Researcher: The target is large ribosomal subunit protein uL22 from Syntrophus aciditrophicus: MEAKATAKYIRISPQKARLVVDLIRGKKVDDAREILNYSRKRSGQIVGKVLKSAFANAVQNPNIDEKILFVKEIFVDQGPSMKRWRARAQGRAASIKKRMSHITVILDEK

The starting design is a 69-residue minibinder: QEEMMEFGERGGMIIEFPIQGRIFPVPIPLPNDDGDDDDDHHHHHDEEDDALIERAAQYAQQIVQLQNQ

This is the structural model for those sequences.
């Protein structure tokens, strides 16, 4: 039984998000939660909420054994870039685009 | 879609719950990332977000079950 959650439009670069995501790929949910709790970074808090969302979806099925849930798949997609709004209105400080990420967590038993 | 992207631009995110081919988008506010108070105190706000996430998952599942009959 797979349970999935996707968080979209997150103001974090995909490169930074992938550093955290790679730490918990393949881990049991309990272990992944612990790893993210030791990370005091905002990226760890964000990934933790996505993990919690997938877990909450999974436990809606009462037949799920929470102790054997693990991160079957987790990945980061690049979201839309925040283009500069009107360079003439903001000046040239908007030369750097703000990037967004989408993070997908898939949990499964076994 | 433009409203979801603007919500993310303000520091939140949109959680999507795909249940049986349906997608249930749930806006989740994120902690302030202005950087003016980056200390270790975060136990108070995490509980509220966790409760919101759990209720949203329950609500989305109930809607799917009712519509499938």
């Amino acid at each position: 039984m797979e349970a999935k959650a996707t968080a979209k439009y997150i103001r974090i670069s995909p490169q930074k998000a992938r550093l955290v995501v790679d730490l918990i790929r393949g881990k049991k949910v309990d272990d992944a939660r612990e790893i993210l709790n030791y990370s005091r970074k905002r990226s760890g808090q964000i990934v933790g909420k996505v993990l919690k969302s997938a877990f909450a979806n999974a436990v809606q099925n009462p037949n799920i054994d929470e102790k054997i849930l693990f991160v079957k798949e987790i990945f980061v997609d690049q979201g839309p870039s925040m283009k500069r709004w009107r360079a003439r209105a903001q000046g040239r400080a908007a030369s750097i685009k703000k990037r967004m990420s989408h993070i997908t967590v898939i949990l499964d038993e076994k | 879609q433009e409203e979801m992207m603007e919500f993310g631009e303000r520091g939140g995110m949109i959680i999507e719950f795909p249940i049986q081919g349906r997608i249930f988008p749930v806006p989740i506010p994120l902690p302030n990332d202005d950087g003016d108070d980056d200390d270790d105190h975060h136990h108070h706000h995490d509980e509220e977000d966790d409760a919101l996430i759990e209720r949203a998952a329950q609500y989305a599942q109930q809607i799917v079950q009712l519509q499938n009959q």

How does it sit?

Modeller: All structures and binding changes here are computed predictions rather than observations. The binder's strand, M13 to P18, pairs with a target strand through backbone hydrogen bonds to T6 and K8. Its first helix lies against target Y9, P80, M82 and M100, while its second follows the target helix running through K49, K52, S53, A56 and Q60.

Researcher: In the binder's second helix, D49 rests against target K49 and forms a salt bridge with it. What does D49->I do?

Modeller: It comes out ahead in the prediction and is kept. Isoleucine still touches target K49, which now contacts binder I53 in place of L30. Nonpolar packing along the lysine's carbon chain may be worth more here than the salt bridge.

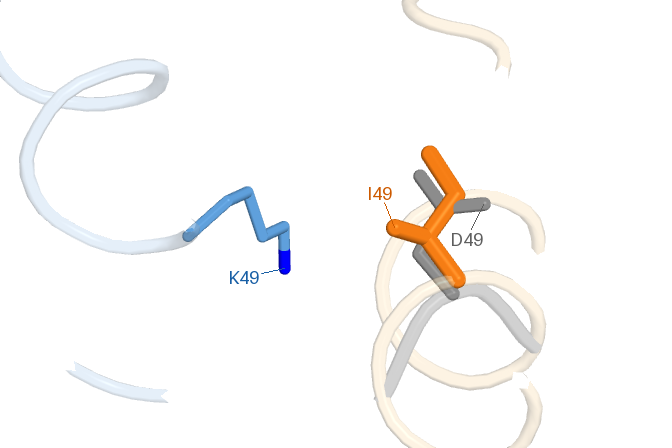
Binder D49->I beside target K49, with the old side chain gray, the new one orange and target residues blue. Only one of the repeated predictions is pictured each time, with dashes for its possible hydrogen bonds; the text counts only contacts that most of the models share.

Researcher: Binder L30, in a loop, touches target I46, and A57, in the second helix, touches target A56. What about L30->I/A57->S?

Modeller: The variant ranks lower and is dropped. Both contacts persist, and serine hydrogen-bonds to the backbone of target A56, but binder E54 loses its packing and salt bridge with target K52. That loss may matter, though neither change can be blamed alone.

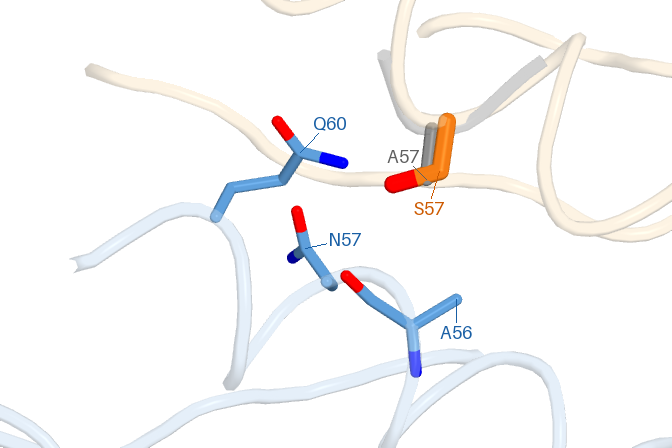
Binder A57->S with target A56, N57 and Q60.

Researcher: Binder I14 pairs its backbone with target K8 and leans on target Y9. How does I14->Q fare?

Modeller: Predicted affinity is lower. The strand pairing survives, but the contact with Y9 goes, suggesting that the aromatic ring prefers a hydrophobic neighbor.

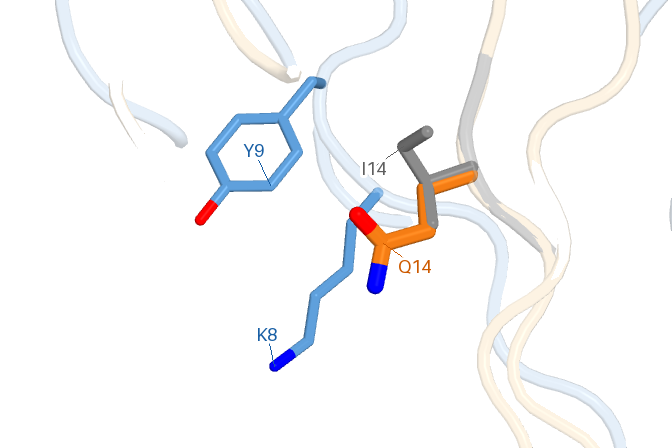
Binder I14->Q with target K8 and Y9.

Researcher: And I49->N, where the binder's isoleucine lies against target K49?

Modeller: It falls behind the best design so far. Asparagine hardly reaches the lysine, and binder I15 loses contact with target S53. A small polar side chain probably covers the lysine's carbon chain less well.

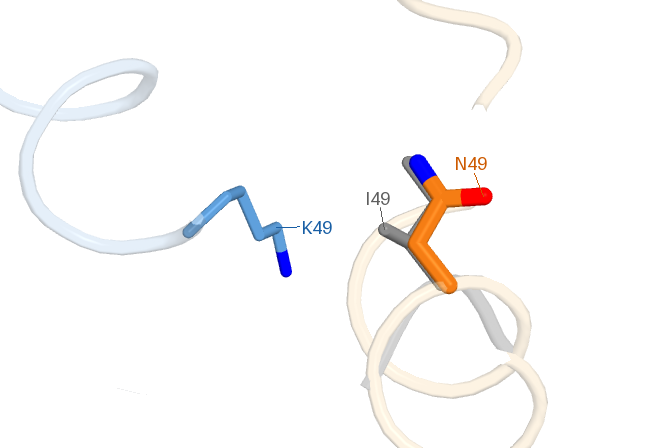
Binder I49->N beside target K49.

Researcher: D40, in the binder's second helix, has no lasting contact with the target. What comes of D40->Q?

Modeller: The ranking is about the same, so aspartate stays. Glutamine finds no steady partner either. The backbone of binder P31 gains a hydrogen bond to target R42, without evident benefit.

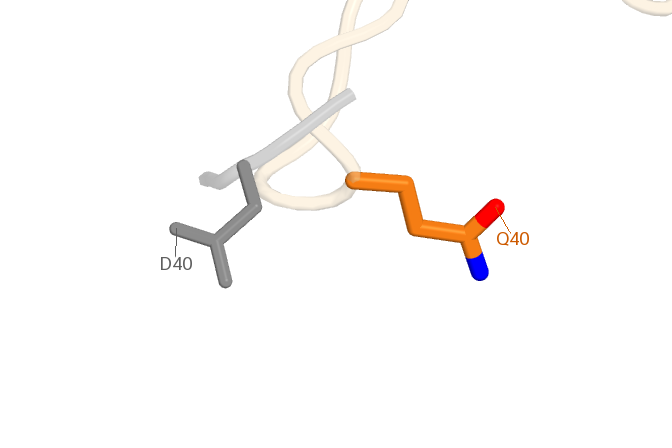
Binder D40->Q, with the old binder laid onto the new pose and no target residue near enough to draw.

Researcher: Binder E16 pairs its backbone with target T6 and makes packing contact and a salt bridge with target K8. Binder A57 sits against target A56. What does E16->M/A57->G give?

Modeller: It is computed to be strongly unfavorable. Methionine keeps the pairing and touches target T6 and K8, but cannot form the salt bridge. Glycine gives up target A56 and makes a backbone hydrogen bond to target Q60, while binder I15 loses target A7. The missing charge or glycine's tendency to loosen helices could each contribute, and this variant cannot separate them.

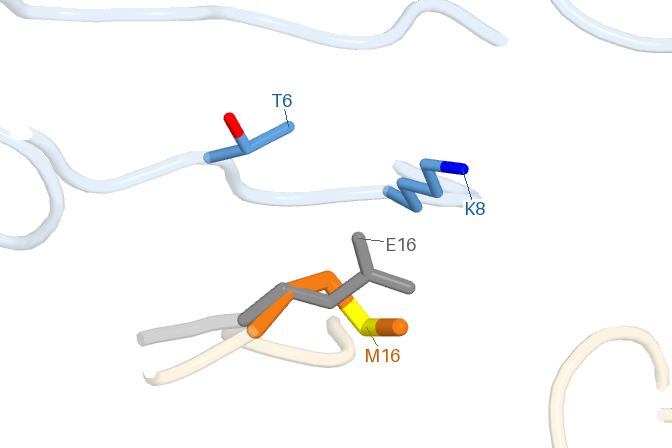
Binder E16->M with target T6 and K8.

Researcher: In the best design so far, E9 of the first helix has a backbone hydrogen bond to target R11, contact with target M82 and a salt bridge to target R84. What about E9->M?

Modeller: Predicted affinity is essentially unchanged, and the change is not kept. Methionine retains the backbone bond and lies against target R11, M82, K98 and M100. The wider packing may merely offset the lost salt bridge, or this side chain may matter little.

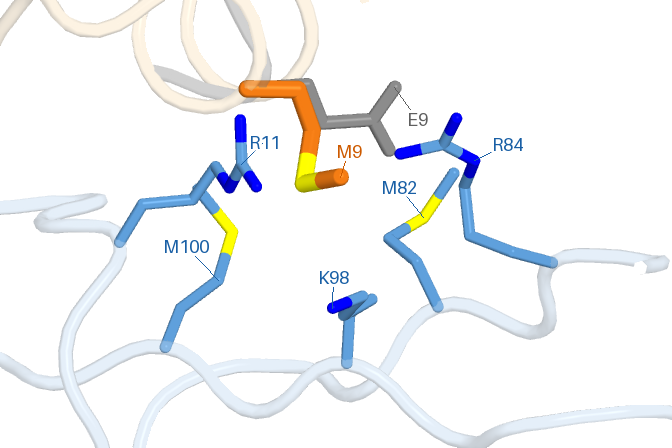
Binder E9->M among target R11, M82, R84, K98 and M100.

Researcher: What if binder I49, resting on target K49, becomes aromatic through I49->Y?

Modeller: That variant is inferior by the score, so isoleucine stays. Tyrosine still touches the lysine, as binder L30 now does again, but binder E54 loses its packing and salt bridge with target K52. The larger ring may disturb how the helices meet.

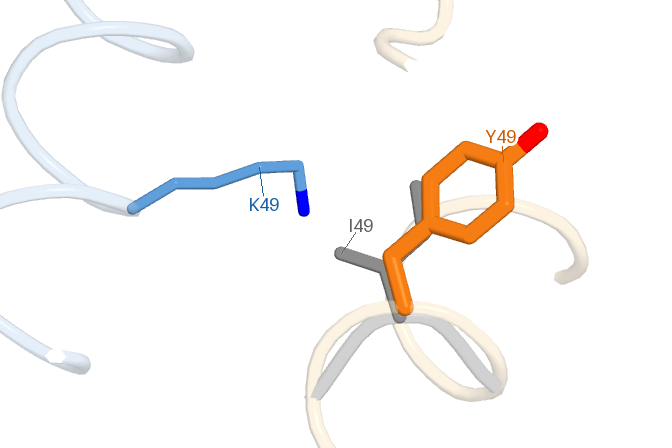
Binder I49->Y beside target K49.

Researcher: M5, in the binder's first helix, nestles against target Y9, P80 and M100. How does M5->I compare?

Modeller: It ranks about level and is not carried forward. Isoleucine keeps those neighbors and adds target M82, so this patch seems to accept either hydrophobic shape.

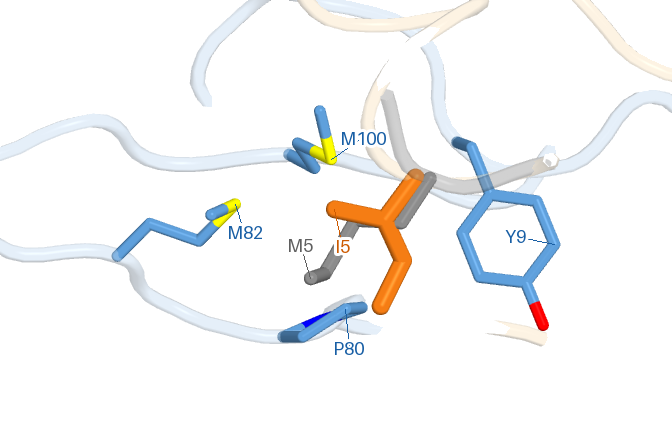
Binder M5->I with target Y9, P80, M82 and M100.

Researcher: Q61, in the binder's second helix, touches target Q60. What happens with Q61->H?

Modeller: Predicted affinity is higher, and the change joins D49->I in the best design so far. Histidine stays against target Q60 and adds a hydrogen bond to target N57. Its rigid ring plausibly holds a polar nitrogen in a useful position.

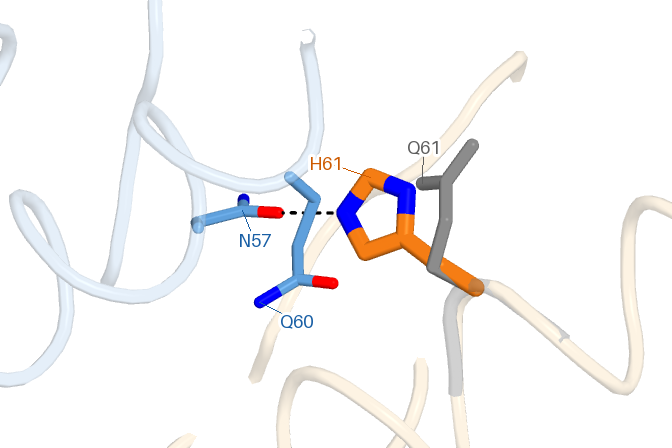
Binder Q61->H with target N57 and Q60.

Researcher: At the binder's N-terminus, Q1 only grazes target Y9, while P18, in the strand, touches target K4. What of Q1->N/P18->D?

Modeller: The pair ranks higher, and both changes are kept. Binder N1 remains marginal, but D18 keeps the contact with target K4, pairs with its backbone and makes a backbone hydrogen bond to target N57. Proline lacks an amide hydrogen, so replacing it could extend the strand pairing. That is an inference, since neither change appears alone.

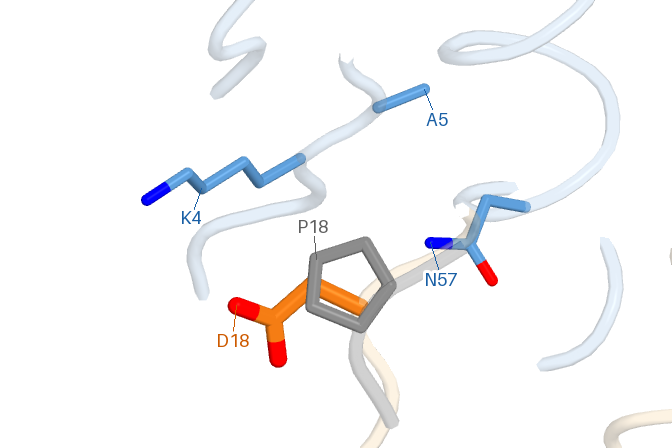
Binder P18->D with target K4, A5 and N57.

Researcher: On this new background, binder D40 still has no steady target partner. How does D40->Q do here?

Modeller: Again the prediction hardly moves, and aspartate remains. Glutamine makes no lasting contact either, consistent with a position outside the interface.

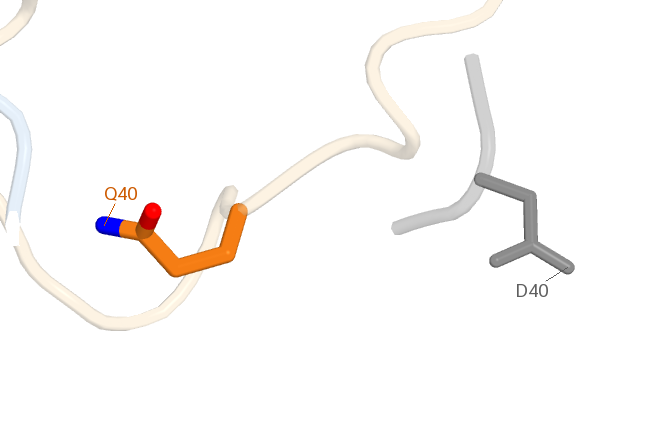
Binder D40->Q, with the old binder overlaid on the new pose and no target residue close enough to show.

Researcher: Binder D33, in a loop, lies against target R42. What does D33->A do?

Modeller: It is computed to be roughly neutral and is not adopted. Alanine only brushes the arginine, so that contact probably contributes little.

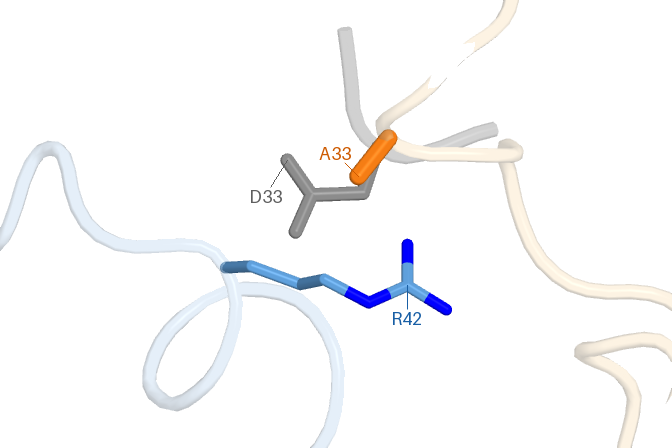
Binder D33->A beside target R42.

Researcher: F17, in the binder's strand, rests on target S53 and N57. What about F17->H?

Modeller: It comes out far behind in the prediction. Histidine keeps both contacts and hydrogen-bonds to target N57, but binder D18 and H61 each lose a hydrogen bond to that residue. Gains elsewhere do not compensate: binder G11 bonds through its backbone to target R42, M13 reaches target I46, and D18 forms a salt bridge with target K4. A polar ring may upset the bonding around N57 that phenylalanine leaves intact.

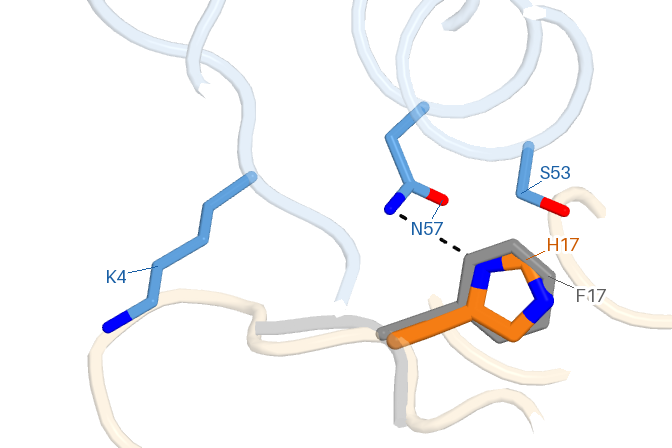
Binder F17->H with target K4, S53 and N57.

Researcher: Binder E9 now touches target M82 and M100, with its backbone bonded to target R11. How does E9->A fare?

Modeller: The two designs rank about equally, and glutamate stays. Alanine retains the backbone bond and target M82 but loses M100. With methionine also neutral, the backbone probably matters more here than the side chain.

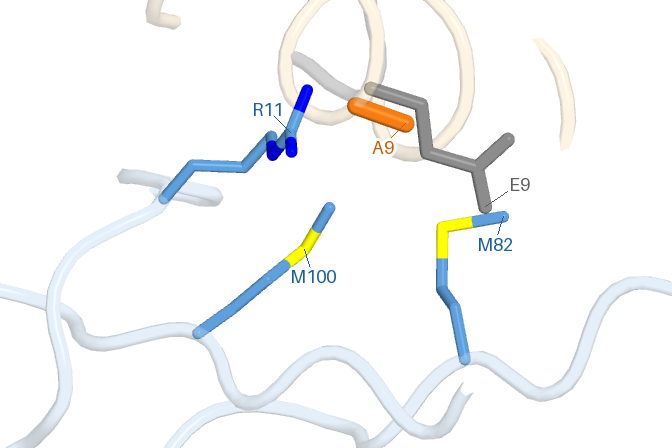
Binder E9->A with target R11, M82 and M100.

Researcher: M13, in the binder's strand, sits against target I10 and K49. What is the effect of M13->W?

Modeller: Predicted affinity is much lower. Tryptophan keeps those neighbors and reaches target I46, while binder N32 touches target R11 and hydrogen-bonds to the backbones of target Y9 and R11. However, binder E9, I15 and L30 lose contact with target M100, S53 and I46, respectively. The bulky ring likely forces the surrounding interface to shift.

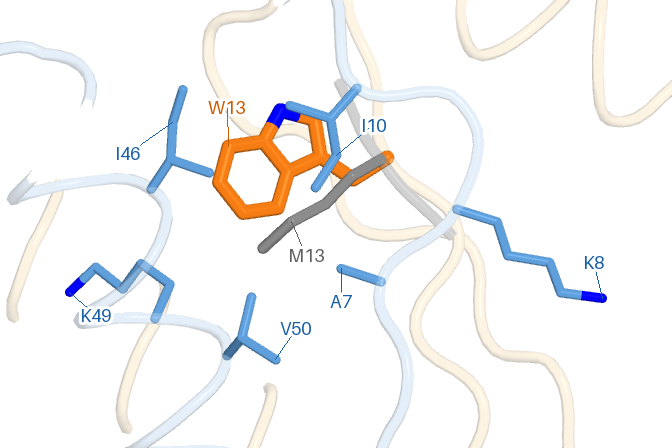
Binder M13->W among target A7, K8, I10, I46, K49 and V50.

Researcher: Binder A57 meets target A56 where the helices lie together. What does A57->L give?

Modeller: It ranks far lower. Leucine touches target A56 and N57, binder F17 gains target A5, and binder D50 forms a salt bridge with target K52. But binder D18 loses its backbone bonds to target K4 and N57, and binder I53 loses target K49. The extra bulk may wedge the helices apart and disturb the neighboring strand.

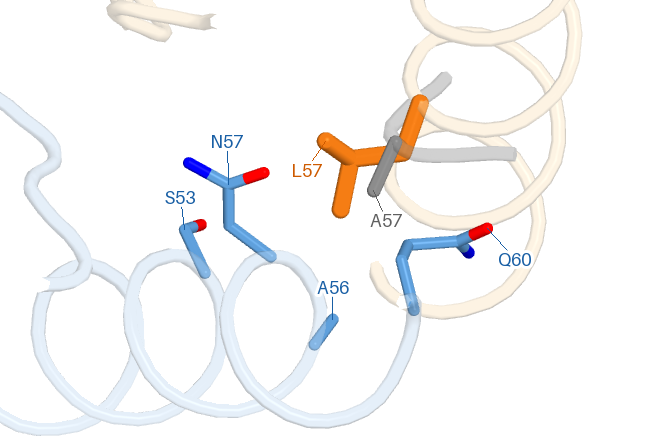
Binder A57->L with target S53, A56, N57 and Q60.

Researcher: Which design is best overall?

Modeller: The one carrying Q1->N/P18->D/D49->I/Q61->H, which ranks far above the start and has a confidently predicted interface: NEEMMEFGERGGMIIEFDIQGRIFPVPIPLPNDDGDDDDDHHHHHDEEIDALIERAAQYAHQIVQLQNQ

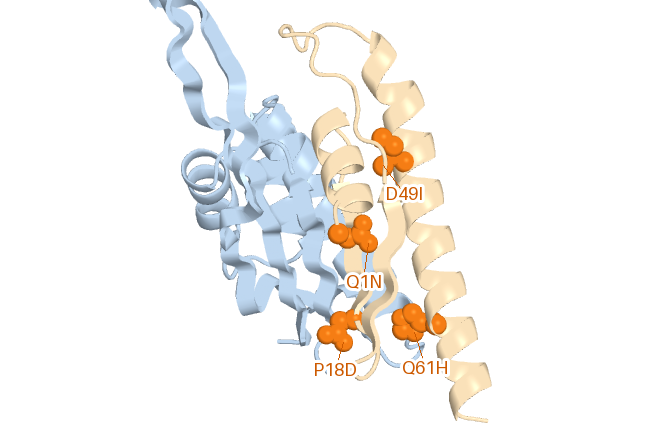
The whole final complex, with the target pale blue, the binder pale orange and side chains that differ from the start as orange spheres.

Researcher: What does this target want from a binder?

Modeller: The predictions favor a strand paired with the backbone of target K4, T6 and K8, probably helped by a residue other than proline at binder position 18. Along that strand they favor flexible methionine at 13, hydrophobic isoleucine at 14 against target Y9, and nonpolar phenylalanine at 17 beside target N57. Glutamate at 16 complements target K8, though its contribution is not isolated.

On the binder's second helix, they favor a medium-sized aliphatic side chain at 49 against target K49, small alanine at 57 against target A56, and histidine at 61 bonding to target N57. The salt bridge from binder E54 to target K52 also seems worth preserving. Binder positions 5, 9, 33 and 40 tolerate the changes tried, without predicted gain.

They argue against extra bulk at binder positions 13, 49 and 57, and against polar replacements at 14, 17 and 49. New contacts appear to be a poor trade when they cost the strand pairing or the existing hydrogen bonds around target N57.